# Editing a nanobody against a bacterial DUF971 protein

The target is a bacterial DUF971 domain-containing protein, possibly a single domain of a longer chain. The binding site consists mainly of strands, with adjoining loops and part of a helix.

Target sequence: MSSSSPKVIHRKDPARIAIDWDDGHSTSYTAAELRRLCPCANCVSETTGRRMLDPSSVSDDLEQQDLRLVGNYAIALRFSDGHETGIFPFPYLRKNDPQGT

Starting nanobody (VHH): EVQLVESGGGLVQPGGSLRLSCTTSTSYYGLEKMGWYRQAPGKQRELVASITSDGSIKYADSMKGRFTISRDNARNTVFLEMNNLTTEDTAVYYCNALRGLSTTLRIRYWGQGTQVTVSS

Co-folded model of the target and the binder:
């Protein structure tokens, strides 16, 4: 069965990240949306699972400054607010698509 | 991080010519392909021409040999020469570069675009 794997990541605008998936679906995030979704231990409690990051503290003008592949399963992002501990697995990016589907 | 800067767009009369340039902020090394797309108002973005790192070239059928893509590797620059322009060539033209991250995953970088307007 074909898995929902990313095929192309589009870098049009440092404030956005767009992904075309191998099943034809497309996902688009603003950098701010991804920052608010960051799953790292500084943003989400490892013991309770609650989000500790205040979403209103994230600027809507946030930019993604660096993107690198982590293994074959995730991307790591550095944001213009200096946050660099975010590792975003591809299934997580697919599941949390603000446009659905 | 690859940045692309387009230039050379503008207003031209039908039958005229324009030369677009696209310069990368990094070396050509590591880029799999560069090219040009265009988008007219209300239409989807479409391929115009592309050139791979080894020099293979592709043109969209609708260009009918009027457009020529070329490159200057020393200046990290790709050109699009557009001849015999018609009003149907009016669009924003985007430079584009493709970089492999893995065997199955690519990053596609886009420039901000340059307007080409063909009008008498």
């Amino acid at each position: 069965m074909s898995s929902s794997s990313p095929k192309v990541i589009h870098r049009k605008d440092p404030a956005r990240i767009a992904i075309d998936w191998d099943d034809g679906h497309s996902t688009s995030y603003t950098a701010a949306e991804l920052r608010r979704l960051c799953p790292c231990a500084n943003c989400v409690s490892e013991t309770t699972g609650r989000r500790m990051l205040d979403p209103s503290s994230v600027s809507d003008d946030l930019e993604q400054q660096d993107l690198r592949l982590v293994g074959n399963y995730a991307i790591a992002l550095r944001f213009s607010d200096g946050h660099e501990t975010g590792i975003f697995p591809f299934p997580y990016l697919r599941k949390n698509d603000p446009q659905g589907t | 991080e690859v940045q692309l800067v387009e230039s050379g767009g503008g207003l031209v009369q039908p039958g005229g010519s324009l030369r677009l340039s696209c310069t990368t902020s990094t070396s050509y090394y590591g880029l799999e392909k560069m090219g040009w797309y265009r988008q007219a108002p209300g239409k989807q973005r479409e391929l115009v021409a592309s050139i791979t790192s080894d020099g293979s070239i592709k043109y969209a059928d609708s260009m009918k040999g009027r457009f020529t893509i070329s490159r200057d590797n020393a200046r990290n620059t790709v050109f699009l020469e557009m001849n015999n322009l018609t009003t149907e060539d009016t669009a924003v033209y985007y430079c584009n570069a493709l970089r492999g991250l893995s065997t199955t995953l690519r990053i596609r970088y886009w420039g901000q675009g340059t307007q080409v307007t063909v009008s008498s």

Numbering is sequential along each chain, with no antibody scheme. All structures and outcomes here come from computed predictions of the interface, not from measurements.

At the start, the binder's CDR3 pairs with a target strand: binder R106, R108 and framework W110 form backbone hydrogen bonds with target K7, I9 and R11. Each round edits the best binder so far, called the incumbent, and is compared with it.

## Round 1

What happens when L101P and L105F are made in CDR3?

Result: Computed binding goes down sharply. In the incumbent, L101 rests against target L69, and L105 against target P6, K7 and I9. The variant has no reliable placement. Proline may constrain the loop or phenylalanine may crowd the site, but the effects cannot be separated.

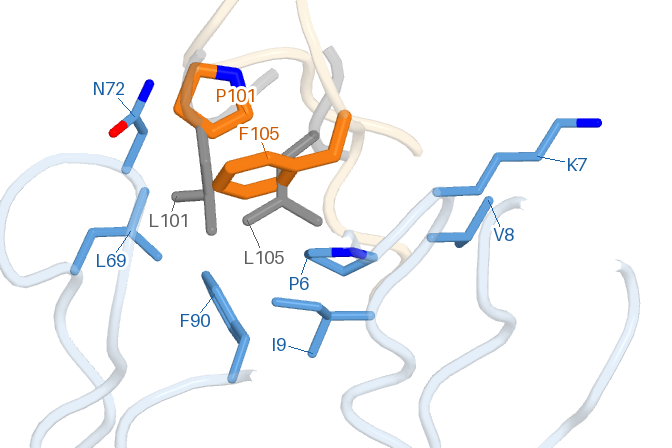
L101P and L105F near target P6, I9 and L69, with old side chains gray, new ones orange and target residues blue. Only one of the repeated predictions is pictured each time, with dashes for its possible hydrogen bonds; the text goes by what most predictions agree on, which may be fewer bonds.

## Round 2

How does the binder fare with T104V and Y109L, both in CDR3?

Result: There is a large drop in computed binding. T104 only grazes target P6 and K7, while Y109 lies against target R11. An aromatic ring may suit arginine's flat end better than leucine does, though the new pose is too uncertain to tell.

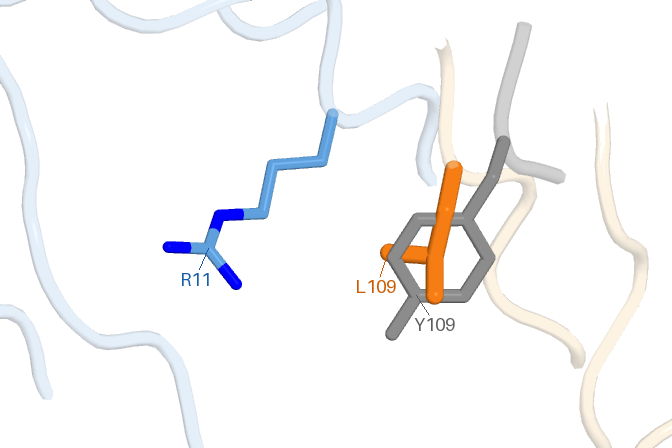
Y109L beside target R11.

## Round 3

What do the CDR3 edits S102D and R108P do?

Result: Computed binding goes far down. S102 brushes target L69, while R108 touches target H10 and pairs its backbone with target I9 and R11. No dependable pose emerges, but proline lacks the amide hydrogen that such pairing uses, and aspartate would put charge near a leucine.

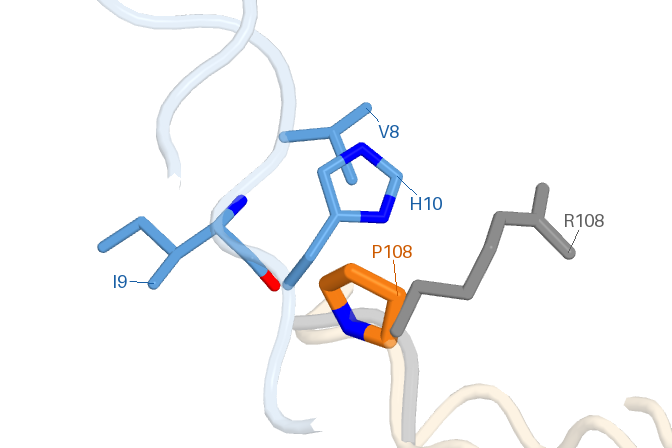
R108P near target V8, I9 and H10, with the variant laid onto the earlier design's pose.

## Round 4

What about S102Y and R108H at the same positions?

Result: Computed binding again goes down steeply. Rings replace the small serine near target L69 and the flexible arginine along target H10. Histidine can still donate a backbone hydrogen bond, so side-chain fit may matter too, although the complex cannot be modelled with confidence.

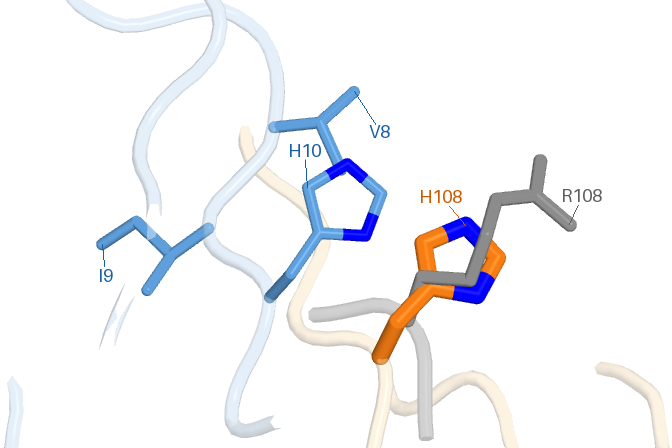
R108H near target V8, I9 and H10.

## Round 5

How do S102V and L105I compare with the incumbent?

Result: They send computed binding far down. Both new side chains branch next to the backbone, which could disturb the loop where it meets target P6, I9 and L69. Without a trustworthy pose, that remains a guess.

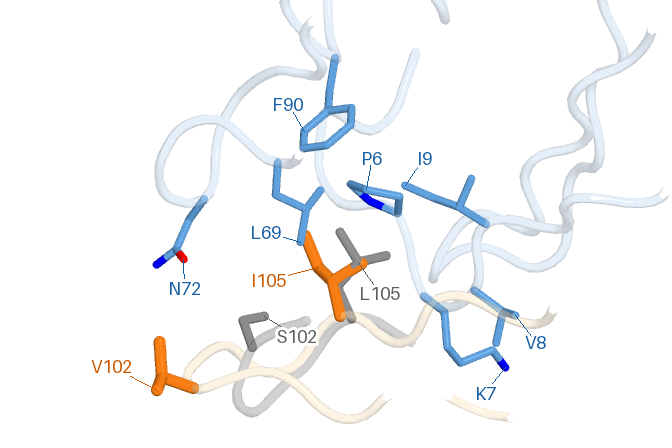
S102V and L105I near target P6, I9 and L69.

## Round 6

What follows from L101A and L105T?

Result: Computed binding goes down. A101 still touches target L69. T105 contacts target P6, I9 and L69 and hydrogen-bonds to the P6 backbone, but loses target K7. The new bond probably cannot repay the nonpolar surface given up by two leucines.

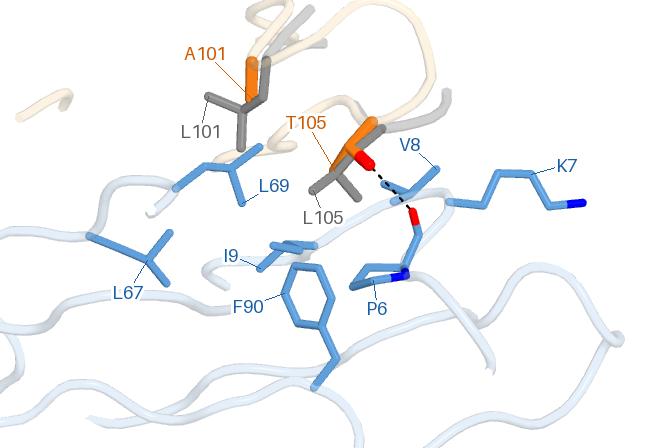
L101A and L105T near target P6, K7, I9 and L69.

## Round 7

What if L101T accompanies L105F?

Result: This pair brings computed binding down. The leucines against target L69 and I9 are replaced, and the binder's position becomes uncertain. The loss is smaller than in round 1, which differs only at 101, suggesting that threonine is less disruptive there than proline.

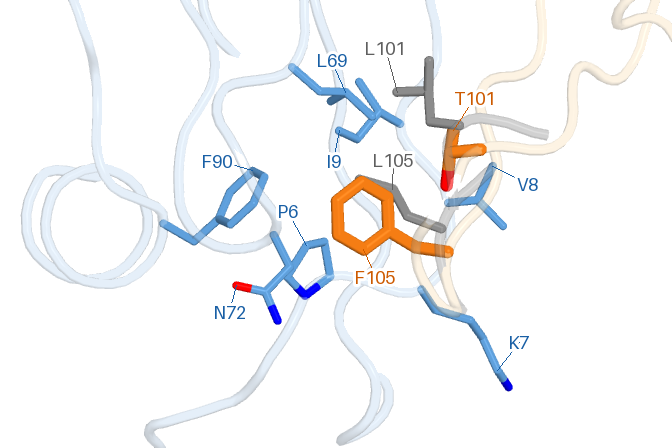
L101T and L105F near target P6, I9 and L69.

## Round 8

What is the effect of Y28R in CDR1 with R106I in CDR3?

Result: Computed binding goes up, and this variant becomes the incumbent with both edits. Y28 has no stable target contact, whereas R28 forms a salt bridge with target D66. I106 keeps the backbone bonds to target K7 and I9 and adds contact with target V8.

Elsewhere, binder Y29 hydrogen-bonds to target D66, binder R99 hydrogen-bonds to the target L67 backbone, and binder E1 touches target Q65. Engaging this second stretch of the target plausibly helps, though neither edit is tested alone.

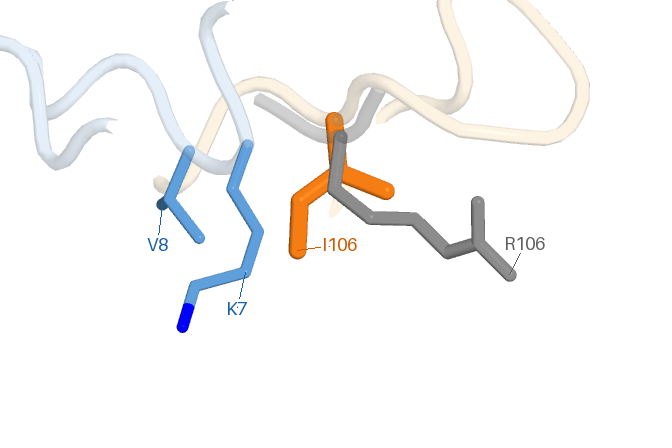
R106I beside target K7 and V8.

## Round 9

How does the new incumbent respond to I106W and R108S?

Result: Its computed binding goes down. Both positions keep their backbone bonds but lose target V8. The hydrogen bonds from binder R99 to target L67 and binder W110 to target H10 also disappear. Strand pairing apparently benefits from side-chain support.

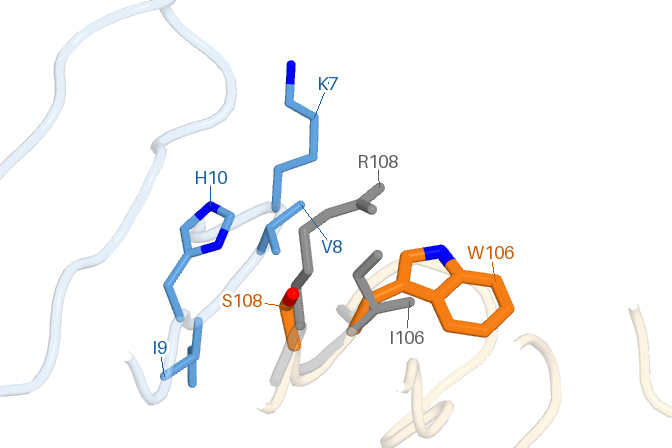
I106W and R108S along target K7, V8, I9 and H10.

## Round 10

What comes of Y29F in CDR1 and Y109R in CDR3?

Result: Down goes computed binding. F29 lacks the hydroxyl of Y29 and loses the hydrogen bond to target D66. R109 still touches target R11, but pairs like charges. Binder Q3 gains contact with target D13, while binder E1 loses target Q65 and binder R99 loses target L67.

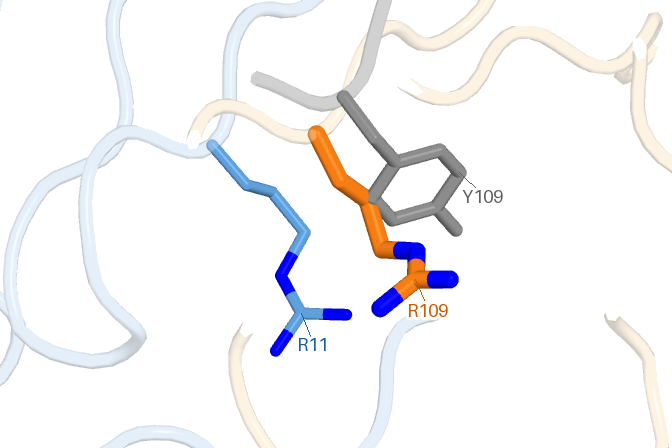
Y109R beside target R11.

## Round 11

Where do Y29L and I106T leave the design?

Result: Computed binding goes down. L29 cannot make the side-chain hydrogen bond to target D66, and the more polar T106 keeps its backbone bonds but loses target V8. Binder E1 leaves target Q65, and binder R99 and I107 leave target L67, suggesting a wider loosening.

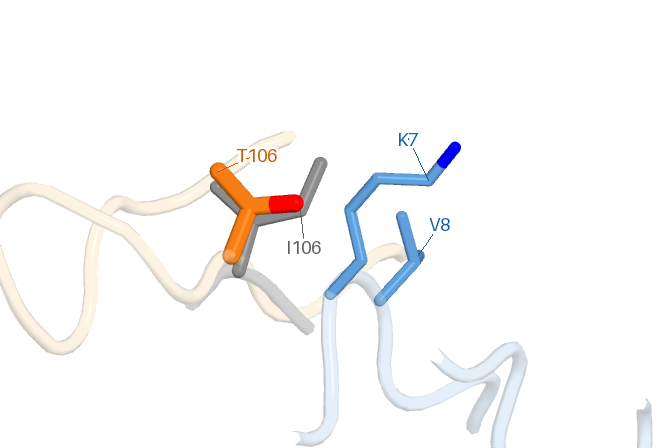
I106T beside target K7 and V8.

## Round 12

What happens with S102Y and L105V?

Result: Computed binding goes down by a wide margin. Incumbent L105 nestles among target P6, K7, I9 and F90. Valine may be too short to fill that space, or tyrosine too bulky near target L69, but the variant's pose is unresolved.

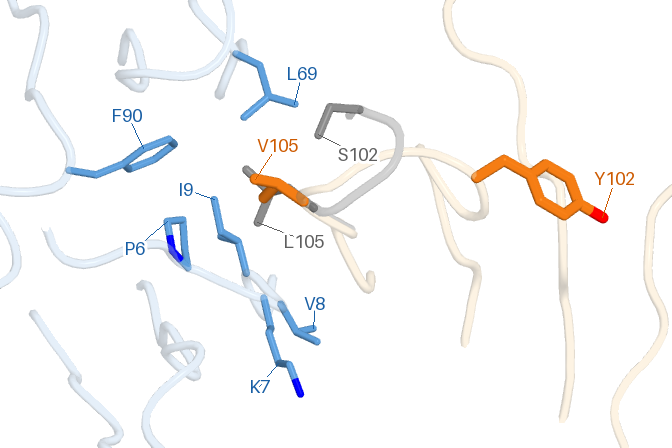
S102Y and L105V near target P6, I9, L69 and F90.

## Round 13

How do R28K in CDR1 and R99G in CDR3 perform?

Result: The fall in computed binding is large. The incumbent's arginines bond to target D66 and the target L67 backbone, while the variant finds no convincing pose. Lysine keeps the charge with fewer hydrogen-bonding options, and glycine may make CDR3 too flexible; either could contribute.

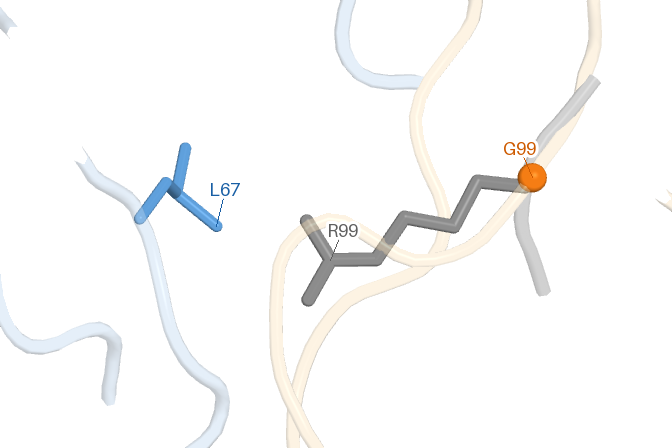
R99G near target L67, with the variant laid onto the earlier design's pose.

## Round 14

What do I107L and Y109L change in CDR3?

Result: They take computed binding down. I107 touches target I9, R11 and L67, whereas L107 keeps only I9. L109 still meets target R11, but binder Y29 and R99 lose their hydrogen bonds to the target. Isoleucine's shape seems better suited to bridging the two target stretches.

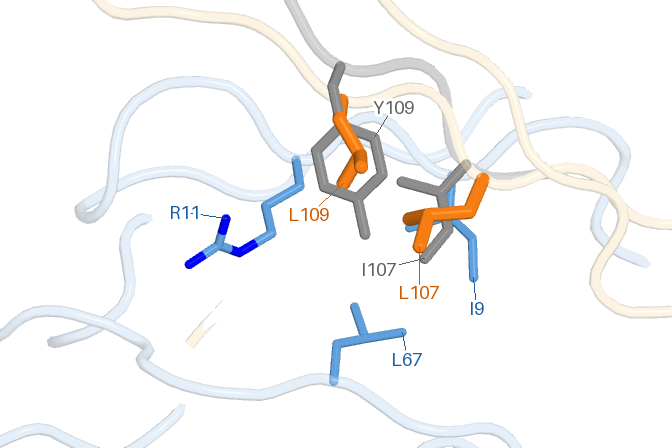
I107L and Y109L near target I9, R11 and L67.

## Round 15

What is the outcome of L105Y with R108M?

Result: Computed binding goes down heavily. Tyrosine brings bulk and a hydroxyl to the largely nonpolar patch around target I9 and F90, and methionine removes the charge beside target V8 and H10. The predicted arrangement is too uncertain to identify a cause.

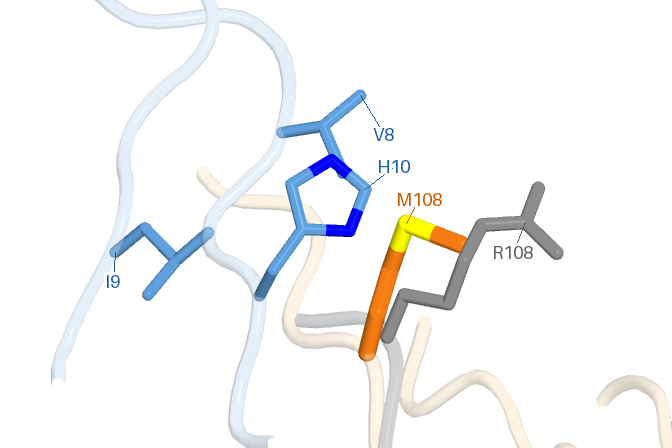
R108M near target V8, I9 and H10, with the variant laid onto the earlier design's pose.

## Round 16

How does the binder respond to L101I and Y109W?

Result: Computed binding goes a long way down. I101 still meets target L69, and W109 still meets target R11, so these contacts do not explain it. The losses lie elsewhere: binder Y29 releases target D66, R99 releases target L67, and I107 releases target I9. The new shapes may shift their neighbors.

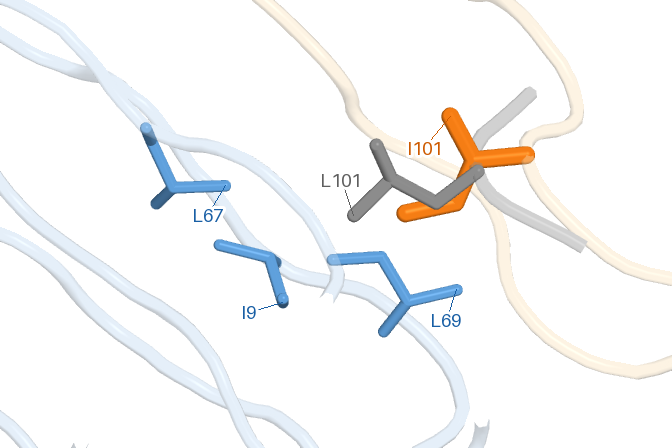
L101I near target I9, L67 and L69.

## Round 17

What do R99F and I106R do in CDR3?

Result: Computed binding goes up, making this the incumbent. F99 has no persistent target contact, and the restored R106 keeps its backbone bonds but loses target V8.

The new bonds come from CDR1. Binder R28 takes over from R99 in hydrogen-bonding to the target L67 backbone, and binder Y29 trades target D66 for the target L69 backbone. Phenylalanine may help CDR1 settle, though its effect is not separated from that of I106R.

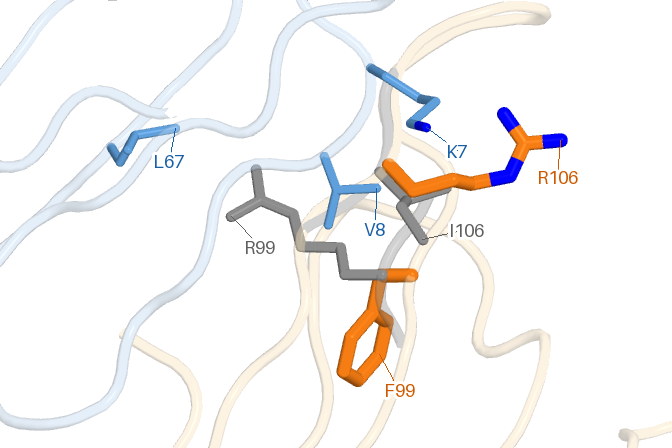
R99F and I106R near target K7, V8 and L67.

## Round 18

What follows from R28W and R106Y?

Result: Computed binding goes down markedly and by a large amount. Uncharged W28 loses the salt bridge to target D66 and the hydrogen bond to target L67, while Y106 retains its backbone pairing. Binder Y29 also loses target L69, and binder L105 loses target V8. Losing the CDR1 bonds is the likeliest explanation.

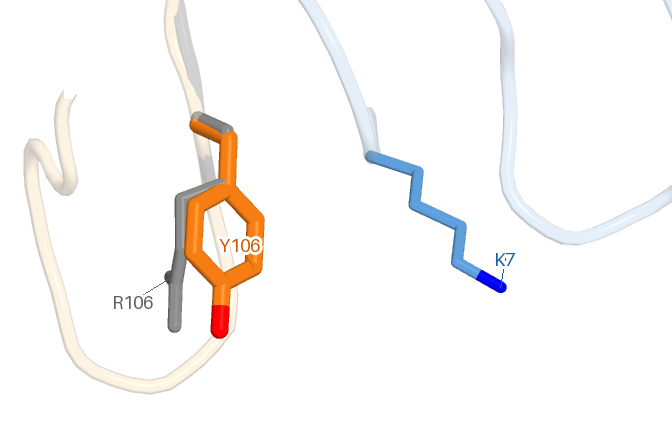
R106Y beside target K7.

## Round 19

How do S102V and R108S fare together?

Result: They drive computed binding far down. V102 sits more firmly against target L69 than serine does, and S108 keeps the backbone bonds and the contact with target H10. However, binder Y29 loses its bond to the target L69 backbone. Valine might interfere there, but the contacts only partly explain so large a fall.

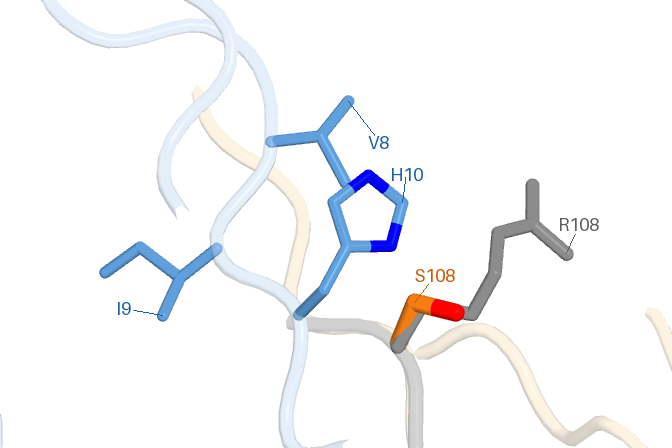
R108S near target V8, I9 and H10.

## The final design

The best design comes from round 17. It carries Y28R and R99F, with position 106 back to arginine. Its computed binding is far above that of the start, and its predicted interface is moderately confident.

Final sequence: EVQLVESGGGLVQPGGSLRLSCTTSTSRYGLEKMGWYRQAPGKQRELVASITSDGSIKYADSMKGRFTISRDNARNTVFLEMNNLTTEDTAVYYCNALFGLSTTLRIRYWGQGTQVTVSS

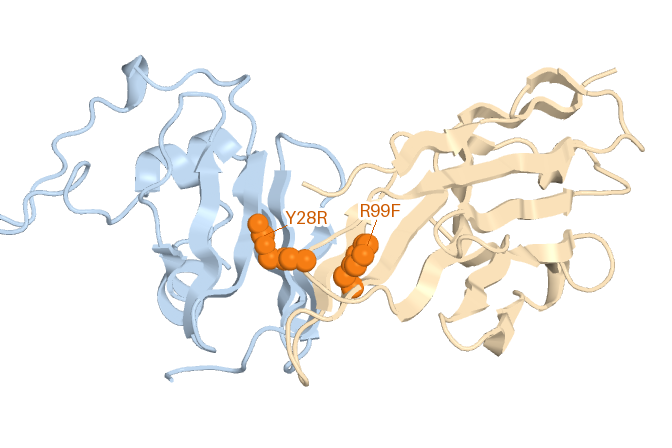
The final complex, with the target pale blue, the binder pale orange and the side chains that differ from the start as orange spheres.

## What the target wants from a binder

The predictions favor backbone pairing between binder positions 106, 108 and 110 and target K7, I9 and R11. Around it, they favor binder L105 among target P6, K7, V8, I9 and F90, and binder I107 across target I9, R11 and L67. Binder R108 lies along target H10, Y109 against target R11, and W110 hydrogen-bonds to target H10. Position 106 appears more tolerant, holding arginine or isoleucine in the improved designs.

They also favor hydrogen-bond donors in CDR1: arginine at 28 for target D66 and the L67 backbone, and tyrosine at 29 for the target L69 backbone. Phenylalanine at binder 99 suits this arrangement, probably indirectly.

Because edits come in pairs, individual cautions are inferences. The predictions argue against proline in the pairing strand, enlarging binder S102, removing the Y29 hydroxyl, and replacing binder R28, L101, L105, I107, R108 or Y109, even with similar residues. Above all, they favor keeping CDR1 and CDR3 engaged with the target together.